# Side-chain changes in a minibinder against a Sel1 repeat protein

The target is a Sel1 repeat protein from Myroides.

Target sequence: MKGERLFKKASMILHKLHFESEGVDDILKIKQYREYYDLIKRAACVGHAEAQCELADYYSELNCFGVNPDYNKEKTKYWYTRACKGGDGTACNNLAIMEREDGNIDLTKILYERAIALGCEIAEENYANFLRRLEEAREGVKK

Starting binder sequence: MKIVDINFTKKEFESLSAEELEDLARILYSMLNDYAEAIREARKSGNTEILEIAKRQFELTQMWERLAKAELRFKQ

Modelled complex:
């Protein structure tokens, strides 16, 4: 898989940050997070689907790694789209949620169905909840 | 919002089997979906206290989910 060596190297930095960072000063921790995301970006650019999903997370409004001056909805959708097309079911589910929040009903359904087909189990529950809410809104209008 | 504390030592975490890591990653992603919804709801309602709690729980849970997936990759 293209980018697997880069993605594995990023994973080793994450492990170090979590388990081997007691007493490490904050400047060094920030530098390690930057190196981590540099490797993720490089892996995503060469077509690694899971890295593309993590890169989308980096741009998303939900990224809480403590430093995200780079929130960007357009880049979030772009990289989730690339990852979803590359077979990452998590990315399809995450993109479906964004389209759901934007009110794009048809696209939301397509993305949840693709996520389910790719084995993303939580997408089954999310899709069922989405369809239920649509039916409830339809019933409320009939009143 | 239900808060679930995840707290493995390095030794405990590295002793998990591939099957246990797969289950853990799946549970953690499910939790991420719940915390993300809590964040969205707290923003809509303007509840800054719940928003801060949900954001911290999301951050911690995302870290563990990525760690579990990475550890699984190393065992395969």
């Amino acid at each position: 898989m293209k980018g697997e060596r880069l993605f594995k190297k990023a994973s080793m930095i994450l492990h170090k940050l979590h388990f081997e960072s007691e007493g490490v000063d904050d400047i060094l921790k920030i530098k390690q997070y930057r190196e981590y995301y540099d490797l993720i970006k490089r892996a995503a650019c060469v077509g690694h689907a899971e890295a593309q999903c993590e890169l989308a997370d980096y741009y998303s409004e939900l990224n809480c790694f403590g430093v995200n001056p780079d929130y960007n909805k357009e880049k979030t959708k772009y990289w989730y789209t690339r990852a979803c097309k590359g077979g990452d079911g998590t990315a399809c589910n995450n993109l479906a949620i964004m389209e759901r929040e934007d009110g794009n009903i048809d696209l939301t359904k397509i993305l949840y169905e693709r996520a389910i087909a790719l084995g993303c189990e939580i997408a089954e529950e999310n899709y069922a909840n989405f369809l239920r809410r649509l039916e409830e809104a339809r019933e409320g209008v009939k009143k | 919002m239900k808060i679930v504390d995840i707290n493995f030592t390095k030794k405990e975490f590295e002793s998990l089997s591939a099957e246990e890591l797969e289950d853990l990653a799946r549970i953690l992603y499910s939790m991420l979906n719940d915390y993300a919804e809590a964040i969205r709801e707290a923003r809509k309602s303007g509840n800054t206290e719940i928003l801060e709690i949900a954001k911290r729980q999301f951050e911690l849970t995302q870290m563990w989910e990525r760690l579990a997936k990475a550890e699984l990759r190393f065992k395969q």

All structures here are computed, so every effect on binding is a prediction rather than a measurement.

## p.Tyr29Trp/p.Glu37Gln

Both changes lie in binder helix 2. Tyr29 rests against target Thr90 and Ile122 and hydrogen-bonds to Asn93, Asn94 and the Thr90 backbone. Binder Glu37 forms a salt bridge with target Arg100.

The variant is predicted to perform far worse than the starting design, which remains the baseline. Tryptophan keeps the packing but loses the hydrogen bonds, probably for want of tyrosine's hydroxyl, and neutral glutamine gives up the salt bridge. Either loss could be responsible.

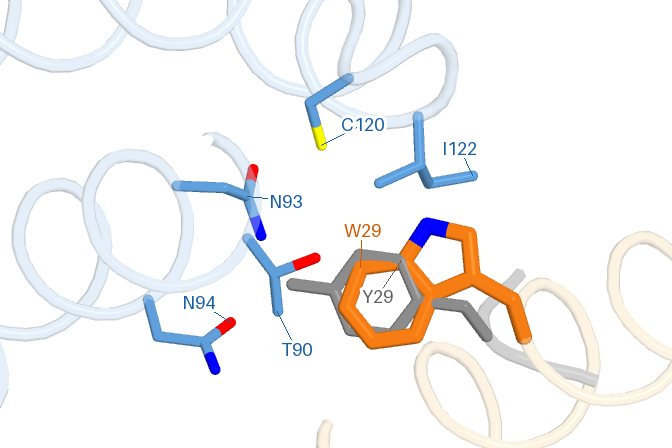
The p.Tyr29Trp change near target Thr90, Asn93 and Asn94, with the old side chain gray, the new one orange and target residues blue. Dashes in these pictures mark polar contacts in a single prediction; the description keeps to bonds found in a majority of the models.

## p.Glu59Ile/p.Gln62Phe

In binder helix 3, Glu59 lies against target loop residues Cys64 and Phe65, while Gln62 grazes target Asp57 and Asn63.

According to the model, the pair increases binding and enters the baseline. Ile59 meets target Cys64 and Gly66, and Phe62 covers target Asp57, Asn63 and Cys64. Burying more nonpolar surface against this loop plausibly explains the gain.

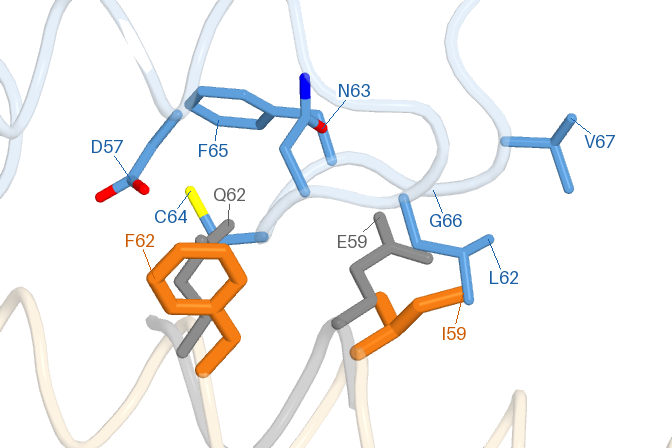
The p.Glu59Ile/p.Gln62Phe changes beside target Asp57, Asn63, Cys64 and Gly66.

## p.Arg43Glu/p.Arg66Lys

Binder Arg43, in helix 2, pairs with target Glu61. Arg66, in helix 3, touches target Leu14 and forms salt bridges with Glu54 and Asp57.

The binder's predicted hold is essentially unchanged, and the baseline stays. Glu43 loses steady contact, while Lys66 keeps the Asp57 bridge and touches target Cys64. The Glu61 bridge therefore seems dispensable.

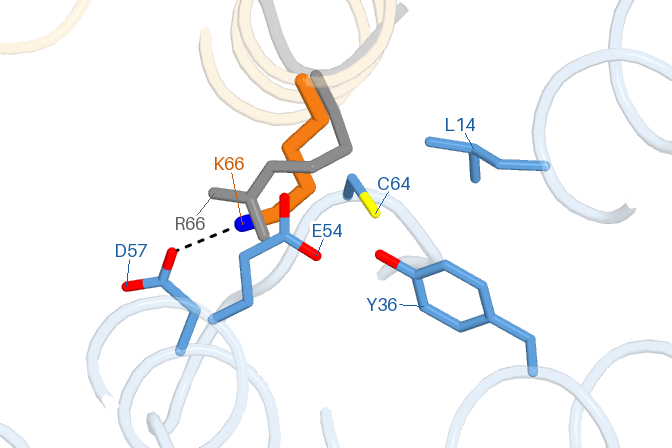
The p.Arg66Lys change among target Glu54, Asp57 and Cys64.

## p.Ser30Leu/p.Met63Tyr

Binder Ser30, in helix 2, just reaches target Ile122. Met63, in helix 3, nestles among target Leu14, Cys64 and Phe65.

This variant is expected to bind much more weakly than the baseline and is dropped. Leu30 leans on Ile122, and Tyr63 hydrogen-bonds to target His18 but leaves Leu14. Binder Tyr29 also loses its bond to the target Thr90 backbone, suggesting that the added bulk disturbs the fit.

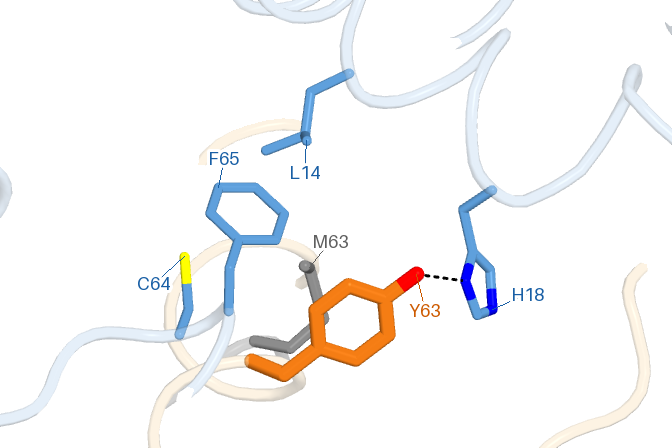
The p.Met63Tyr change among target Leu14, His18, Cys64 and Phe65.

## p.Glu14Arg/p.Glu37Leu/p.Arg40Phe

Binder Glu14, in helix 1, hydrogen-bonds to target His15. In helix 2, Glu37 pairs with target Arg100, while Arg40 sits near that same positive charge and touches target Glu101.

Computed binding is far weaker, so the baseline stands. Arg14 and Leu37 make only glancing contacts, and Phe40 stays against Glu101. The lost polar interactions may outweigh any relief from charge repulsion.

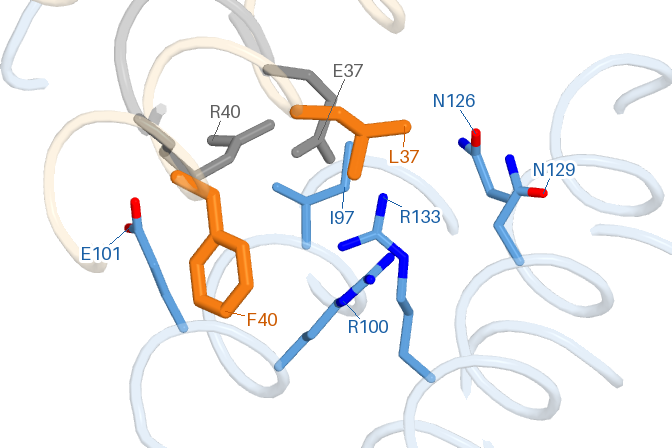
The p.Glu37Leu/p.Arg40Phe changes near target Arg100, Glu101 and Asn126.

## p.Phe13Tyr/p.Ile39Leu/p.Phe74Ser

These changes span all three binder helices. Phe13 touches target Phe19, Ile39 skims target Leu62, and Phe74 lies across target Lys8, Ser11 and Met12.

Relative to the baseline, the predicted outcome is a large loss, and nothing is kept. Tyr13 and Leu39 both pack against their partners, but Ser74 has no lasting contact. Serine is probably too small and polar to cover that patch, although its effect is not isolated.

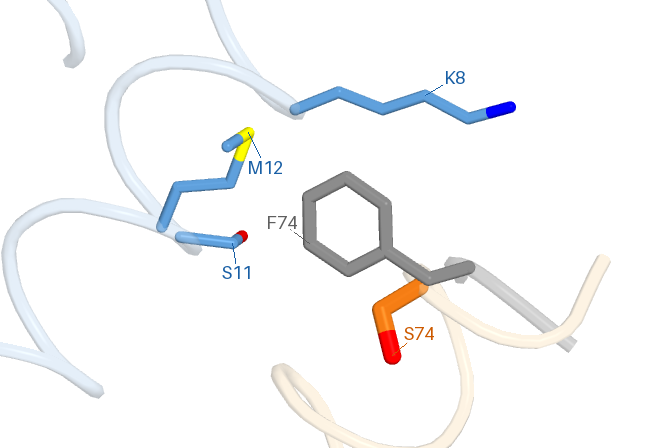
The p.Phe74Ser change opposite target Lys8, Ser11 and Met12.

## p.Phe62Asn/p.Arg66Ala

Binder Phe62 covers target Asp57, Asn63 and Cys64. One helical turn along, Arg66 bridges to target Glu54 and Asp57.

The variant performs worse than the baseline in the prediction and is set aside. Asn62 retains only Cys64, and Ala66 hardly reaches the target. Both shorter side chains leave Asp57, so lost packing and lost charge pairing may each contribute.

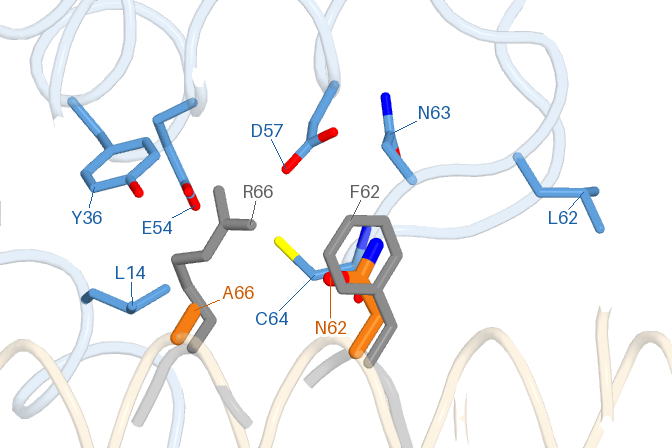
The p.Phe62Asn/p.Arg66Ala changes near target Glu54, Asp57 and Cys64.

## p.Asp34Lys/p.Arg66His/p.Phe74Leu

Binder Asp34, in helix 2, has no steady partner. Arg66 pairs with target Glu54 and Asp57, and Phe74 covers target Lys8, Ser11 and Met12.

The model indicates increased binding, and all three changes join the baseline. Lys34 gains a salt bridge to target Glu125. His66 rests on Glu54 and hydrogen-bonds to Asp57, while Leu74 still covers Ser11 and Met12. Histidine and leucine apparently preserve enough of the old contacts, but no single change can be credited.

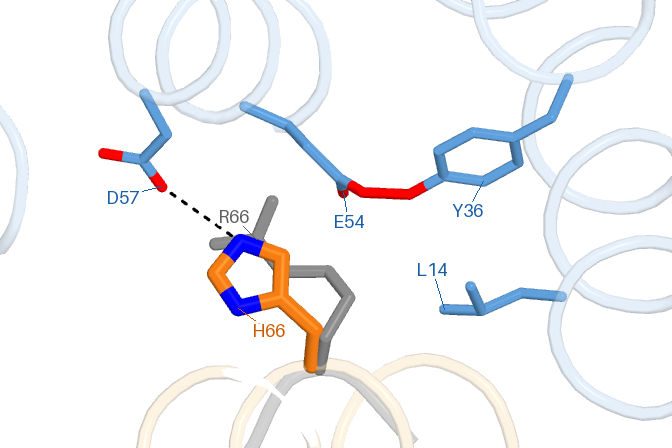
The p.Arg66His change beside target Glu54 and Asp57.

## p.Phe13Met/p.Lys34Asp/p.Ile59Glu

Binder Phe13 touches target Phe19, and Lys34 pairs with target Glu125. Binder Ile59 now only brushes target Phe65 and Gly66.

The modelled hold on the target is about the same, leaving the baseline in place. Met13 keeps the Phe19 contact, Asp34 loses the bridge, and Glu59 grazes target Cys64. Unless methionine compensates, these reversions suggest that positions 34 and 59 contribute little here.

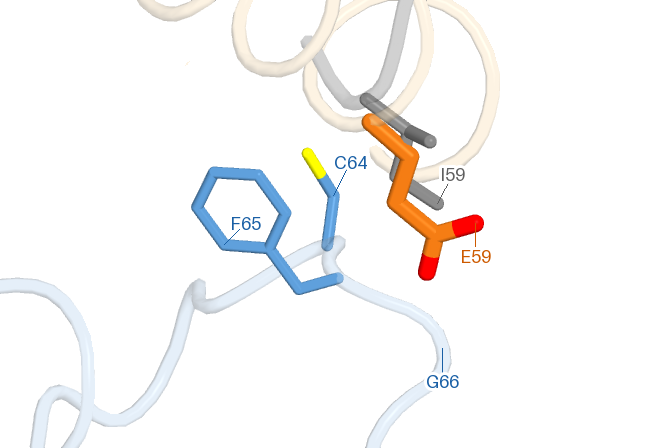
The p.Ile59Glu change near target Cys64, Phe65 and Gly66.

## p.Tyr29His/p.Asn33Glu

Binder Tyr29 hydrogen-bonds to target Thr90, Asn93 and Asn94. Its helix neighbor Asn33 bonds to target Asn93 and Asn126 and touches Ile122.

This binder is predicted to bind far more weakly than the baseline and is discarded. His29 keeps its packing but bonds only to Asn94. Glu33 preserves asparagine's hydrogen bonds, though binder Glu37 loses target Arg100. Histidine's shorter reach and a new charge within this polar network are both plausible causes.

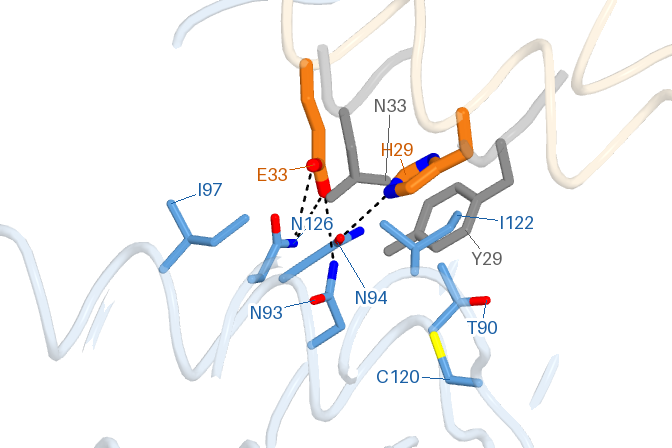
The p.Tyr29His/p.Asn33Glu changes facing target Thr90, Asn93, Asn94 and Asn126.

## p.Phe58Pro/p.Leu67Asn

In binder helix 3, Phe58 leans on target Leu62, and Leu67 on target Leu14 and His18.

The computation gives much weaker binding, and the baseline is retained. No reliable bound arrangement emerges, so new contacts cannot be assigned. On general grounds, proline may disrupt the helix, and asparagine puts a polar amide where a nonpolar group sat.

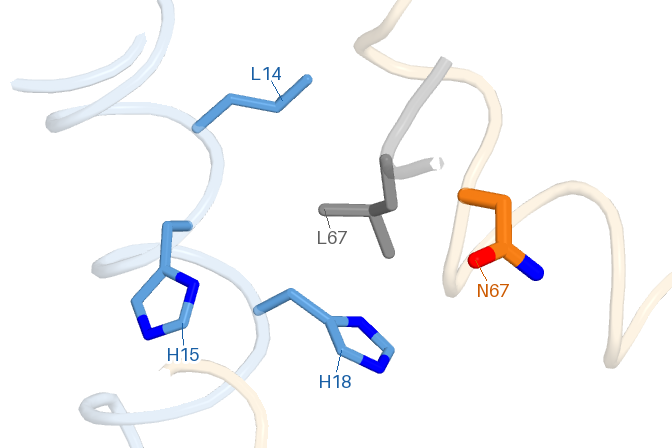
The p.Leu67Asn change, laid onto the earlier design's pose, near target Leu14, His15 and His18.

## p.Glu41Asp/p.Glu71Thr

Binder Glu41, in helix 2, scarcely reaches target Arg133. Glu71, in helix 3, hydrogen-bonds to target His15.

Compared with the baseline, the predicted result is a wash, and neither change is adopted. Asp41 makes no stable contact, and Thr71 loses the hydrogen bond. Both original interactions appear peripheral.

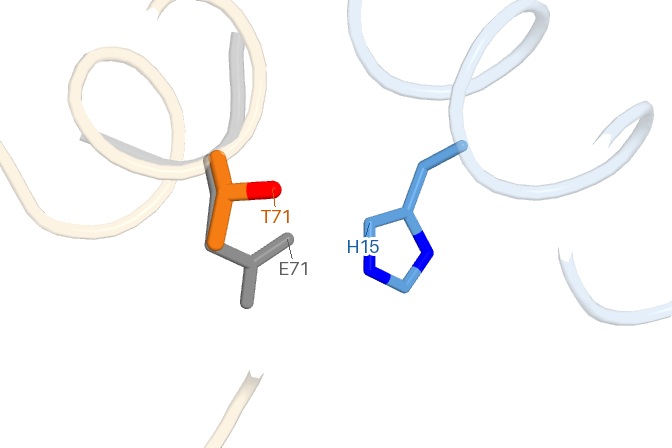
The p.Glu71Thr change beside target His15.

## p.Phe13Ile/p.Glu71Asp

Binder Phe13 sits against target Phe19, and binder Glu71 bonds to His15 on the same target helix.

The variant is predicted to perform on par with the baseline, which carries on. Ile13 still meets Phe19, and Asp71 both touches and hydrogen-bonds to His15. Position 13 seems not to need an aromatic ring.

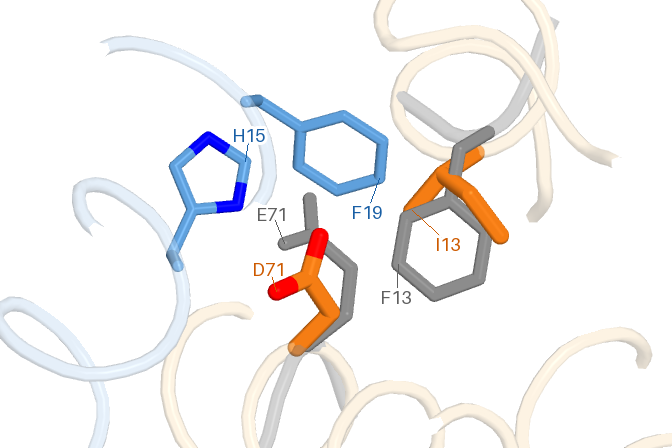
The p.Phe13Ile/p.Glu71Asp changes near target His15 and Phe19.

## p.Phe8Gln/p.Phe58Glu

Phe8, in a binder loop, lightly touches target Phe19, while binder Phe58 rests on target Leu62.

According to the model, binding falls sharply, and the pair is rejected. The binder cannot be placed with confidence, so contacts offer no explanation. A carboxylate would be a poor partner for Leu62, and removing either ring might also loosen the binder's own fold.

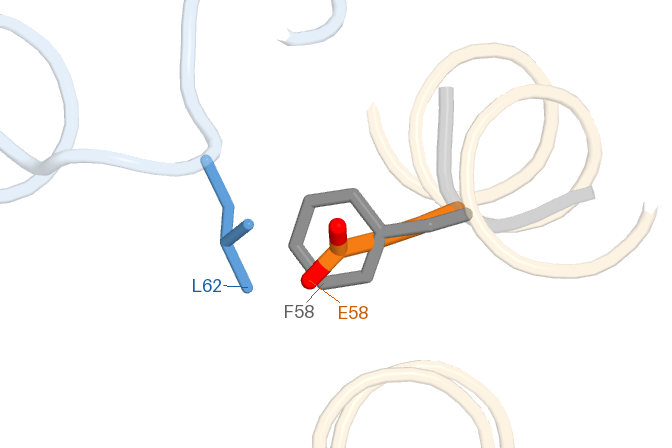
The p.Phe58Glu change, laid onto the earlier design's pose, beside target Leu62.

## p.Glu37Lys/p.Leu67Tyr/p.Lys69Asn

Binder Glu37 pairs with target Arg100. In helix 3, Leu67 contacts target Leu14 and His18, and Lys69 just reaches target Glu50.

The predicted hold is far weaker, and the baseline remains. Again the modelled complex is too uncertain to interpret. Lys37 could repel Arg100, and tyrosine may be too large or too polar for the Leu67 site.

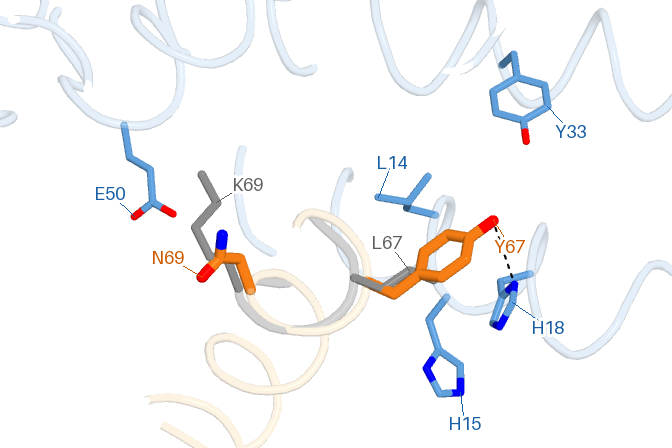
The p.Leu67Tyr/p.Lys69Asn changes with target Leu14, His18 and Glu50.

## p.Glu37Asp/p.Phe58Tyr

Binder Glu37 bridges to target Arg100 close to Glu101, and binder Phe58 contacts target Leu62.

This variant is expected to bind about as strongly as the baseline and does not replace it. Asp37 keeps the salt bridge, and Tyr58 keeps the packing. An acid and an aromatic ring, respectively, seem to matter more than the exact residues.

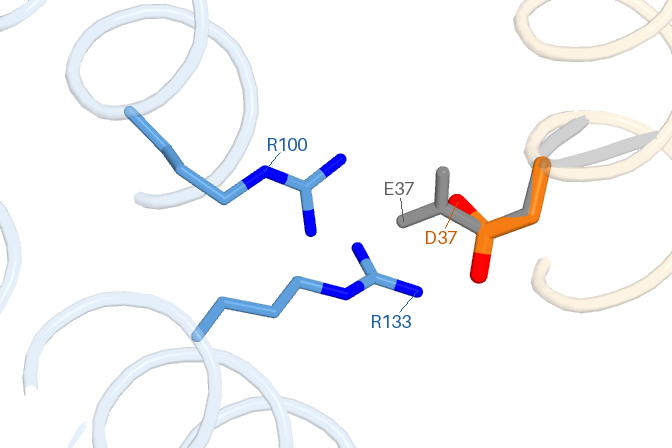
The p.Glu37Asp change near target Arg100 and Arg133.

## p.Glu37His/p.Phe62Gln/p.Ala70Tyr

Binder Glu37 pairs with target Arg100. In helix 3, Phe62 covers target Asp57 and Asn63, and Ala70 sits against target Ser11.

Computed binding is much weaker, so none of these changes is kept. The binder shifts on the target: His37 loses contact, Gln62 retains only Asn63, and Tyr70 meets target Lys8 and Ser11. The bulky tyrosine may force the shift, compounding the lost bridge and packing.

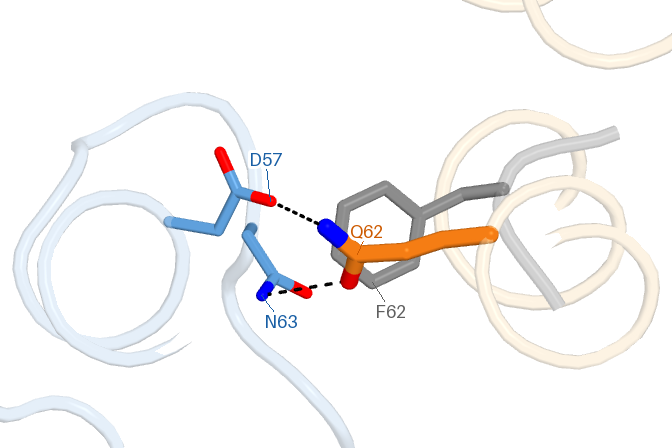
The p.Phe62Gln change beside target Asp57 and Asn63.

## p.Phe13Leu/p.Ala36Gly

Binder Phe13 touches target Phe19, while Ala36, in helix 2, has no steady target partner in the baseline.

The predicted outcome is a gain over the baseline, and both changes are kept. Leu13 still meets Phe19, and Gly36 makes no stable contact, so local contacts do not explain the result. Binder Lys55 and Ile59 now reach target Leu62, which may reflect a subtle settling of the helices.

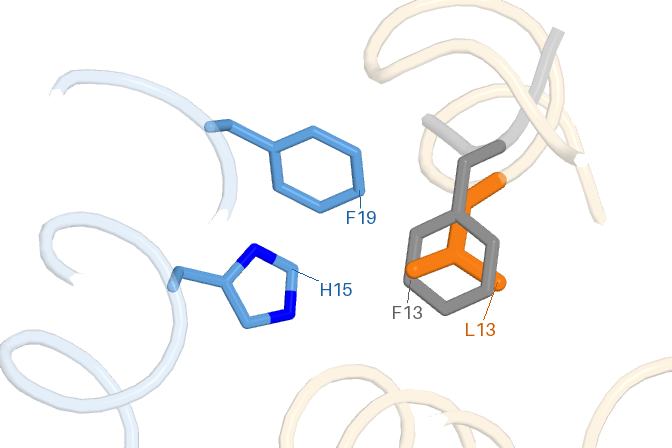
The p.Phe13Leu change near target His15 and Phe19.

## The final design

The best design carries p.Phe13Leu/p.Asp34Lys/p.Ala36Gly/p.Glu59Ile/p.Gln62Phe/p.Arg66His/p.Phe74Leu. It is predicted to bind far better than the starting binder, with a confidently modelled interface.

Final binder sequence: MKIVDINFTKKELESLSAEELEDLARILYSMLNKYGEAIREARKSGNTEILEIAKRQFILTFMWEHLAKAELRLKQ

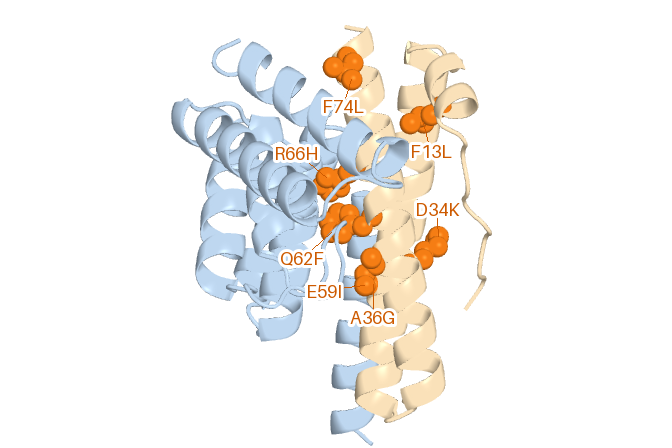
The final complex, with the target pale blue, the binder pale orange and side chains that differ from the start as orange spheres.

## What this target wants from a binder

Every variant combines changes, so preferences at single positions are inferences.

Along binder helix 2, the predictions favor precise polar pairing. Tyr29 and Asn33 hydrogen-bond into the target's cluster of Asn93, Asn94 and Asn126, and either glutamate or aspartate at binder position 37 answers target Arg100.

Along helix 3, they mainly favor close packing: aromatic rings at binder positions 58 and 62 against the target loop around Leu62, methionine at 63, leucine at 67, a small residue at 70, and leucine or phenylalanine at 74. Position 66 suits a side chain that can bond to target Asp57, whether histidine, arginine or lysine.

In helix 1, position 13 accepts several nonpolar side chains against target Phe19. Binder positions 34, 41, 43, 59 and 71 also appear tolerant.

The predictions disfavor replacing binder Tyr29, removing the acid at 37, placing proline or glutamate at 58, adding bulk at 63, 67 or 70, and substituting smaller polar residues at 62, 67 or 74.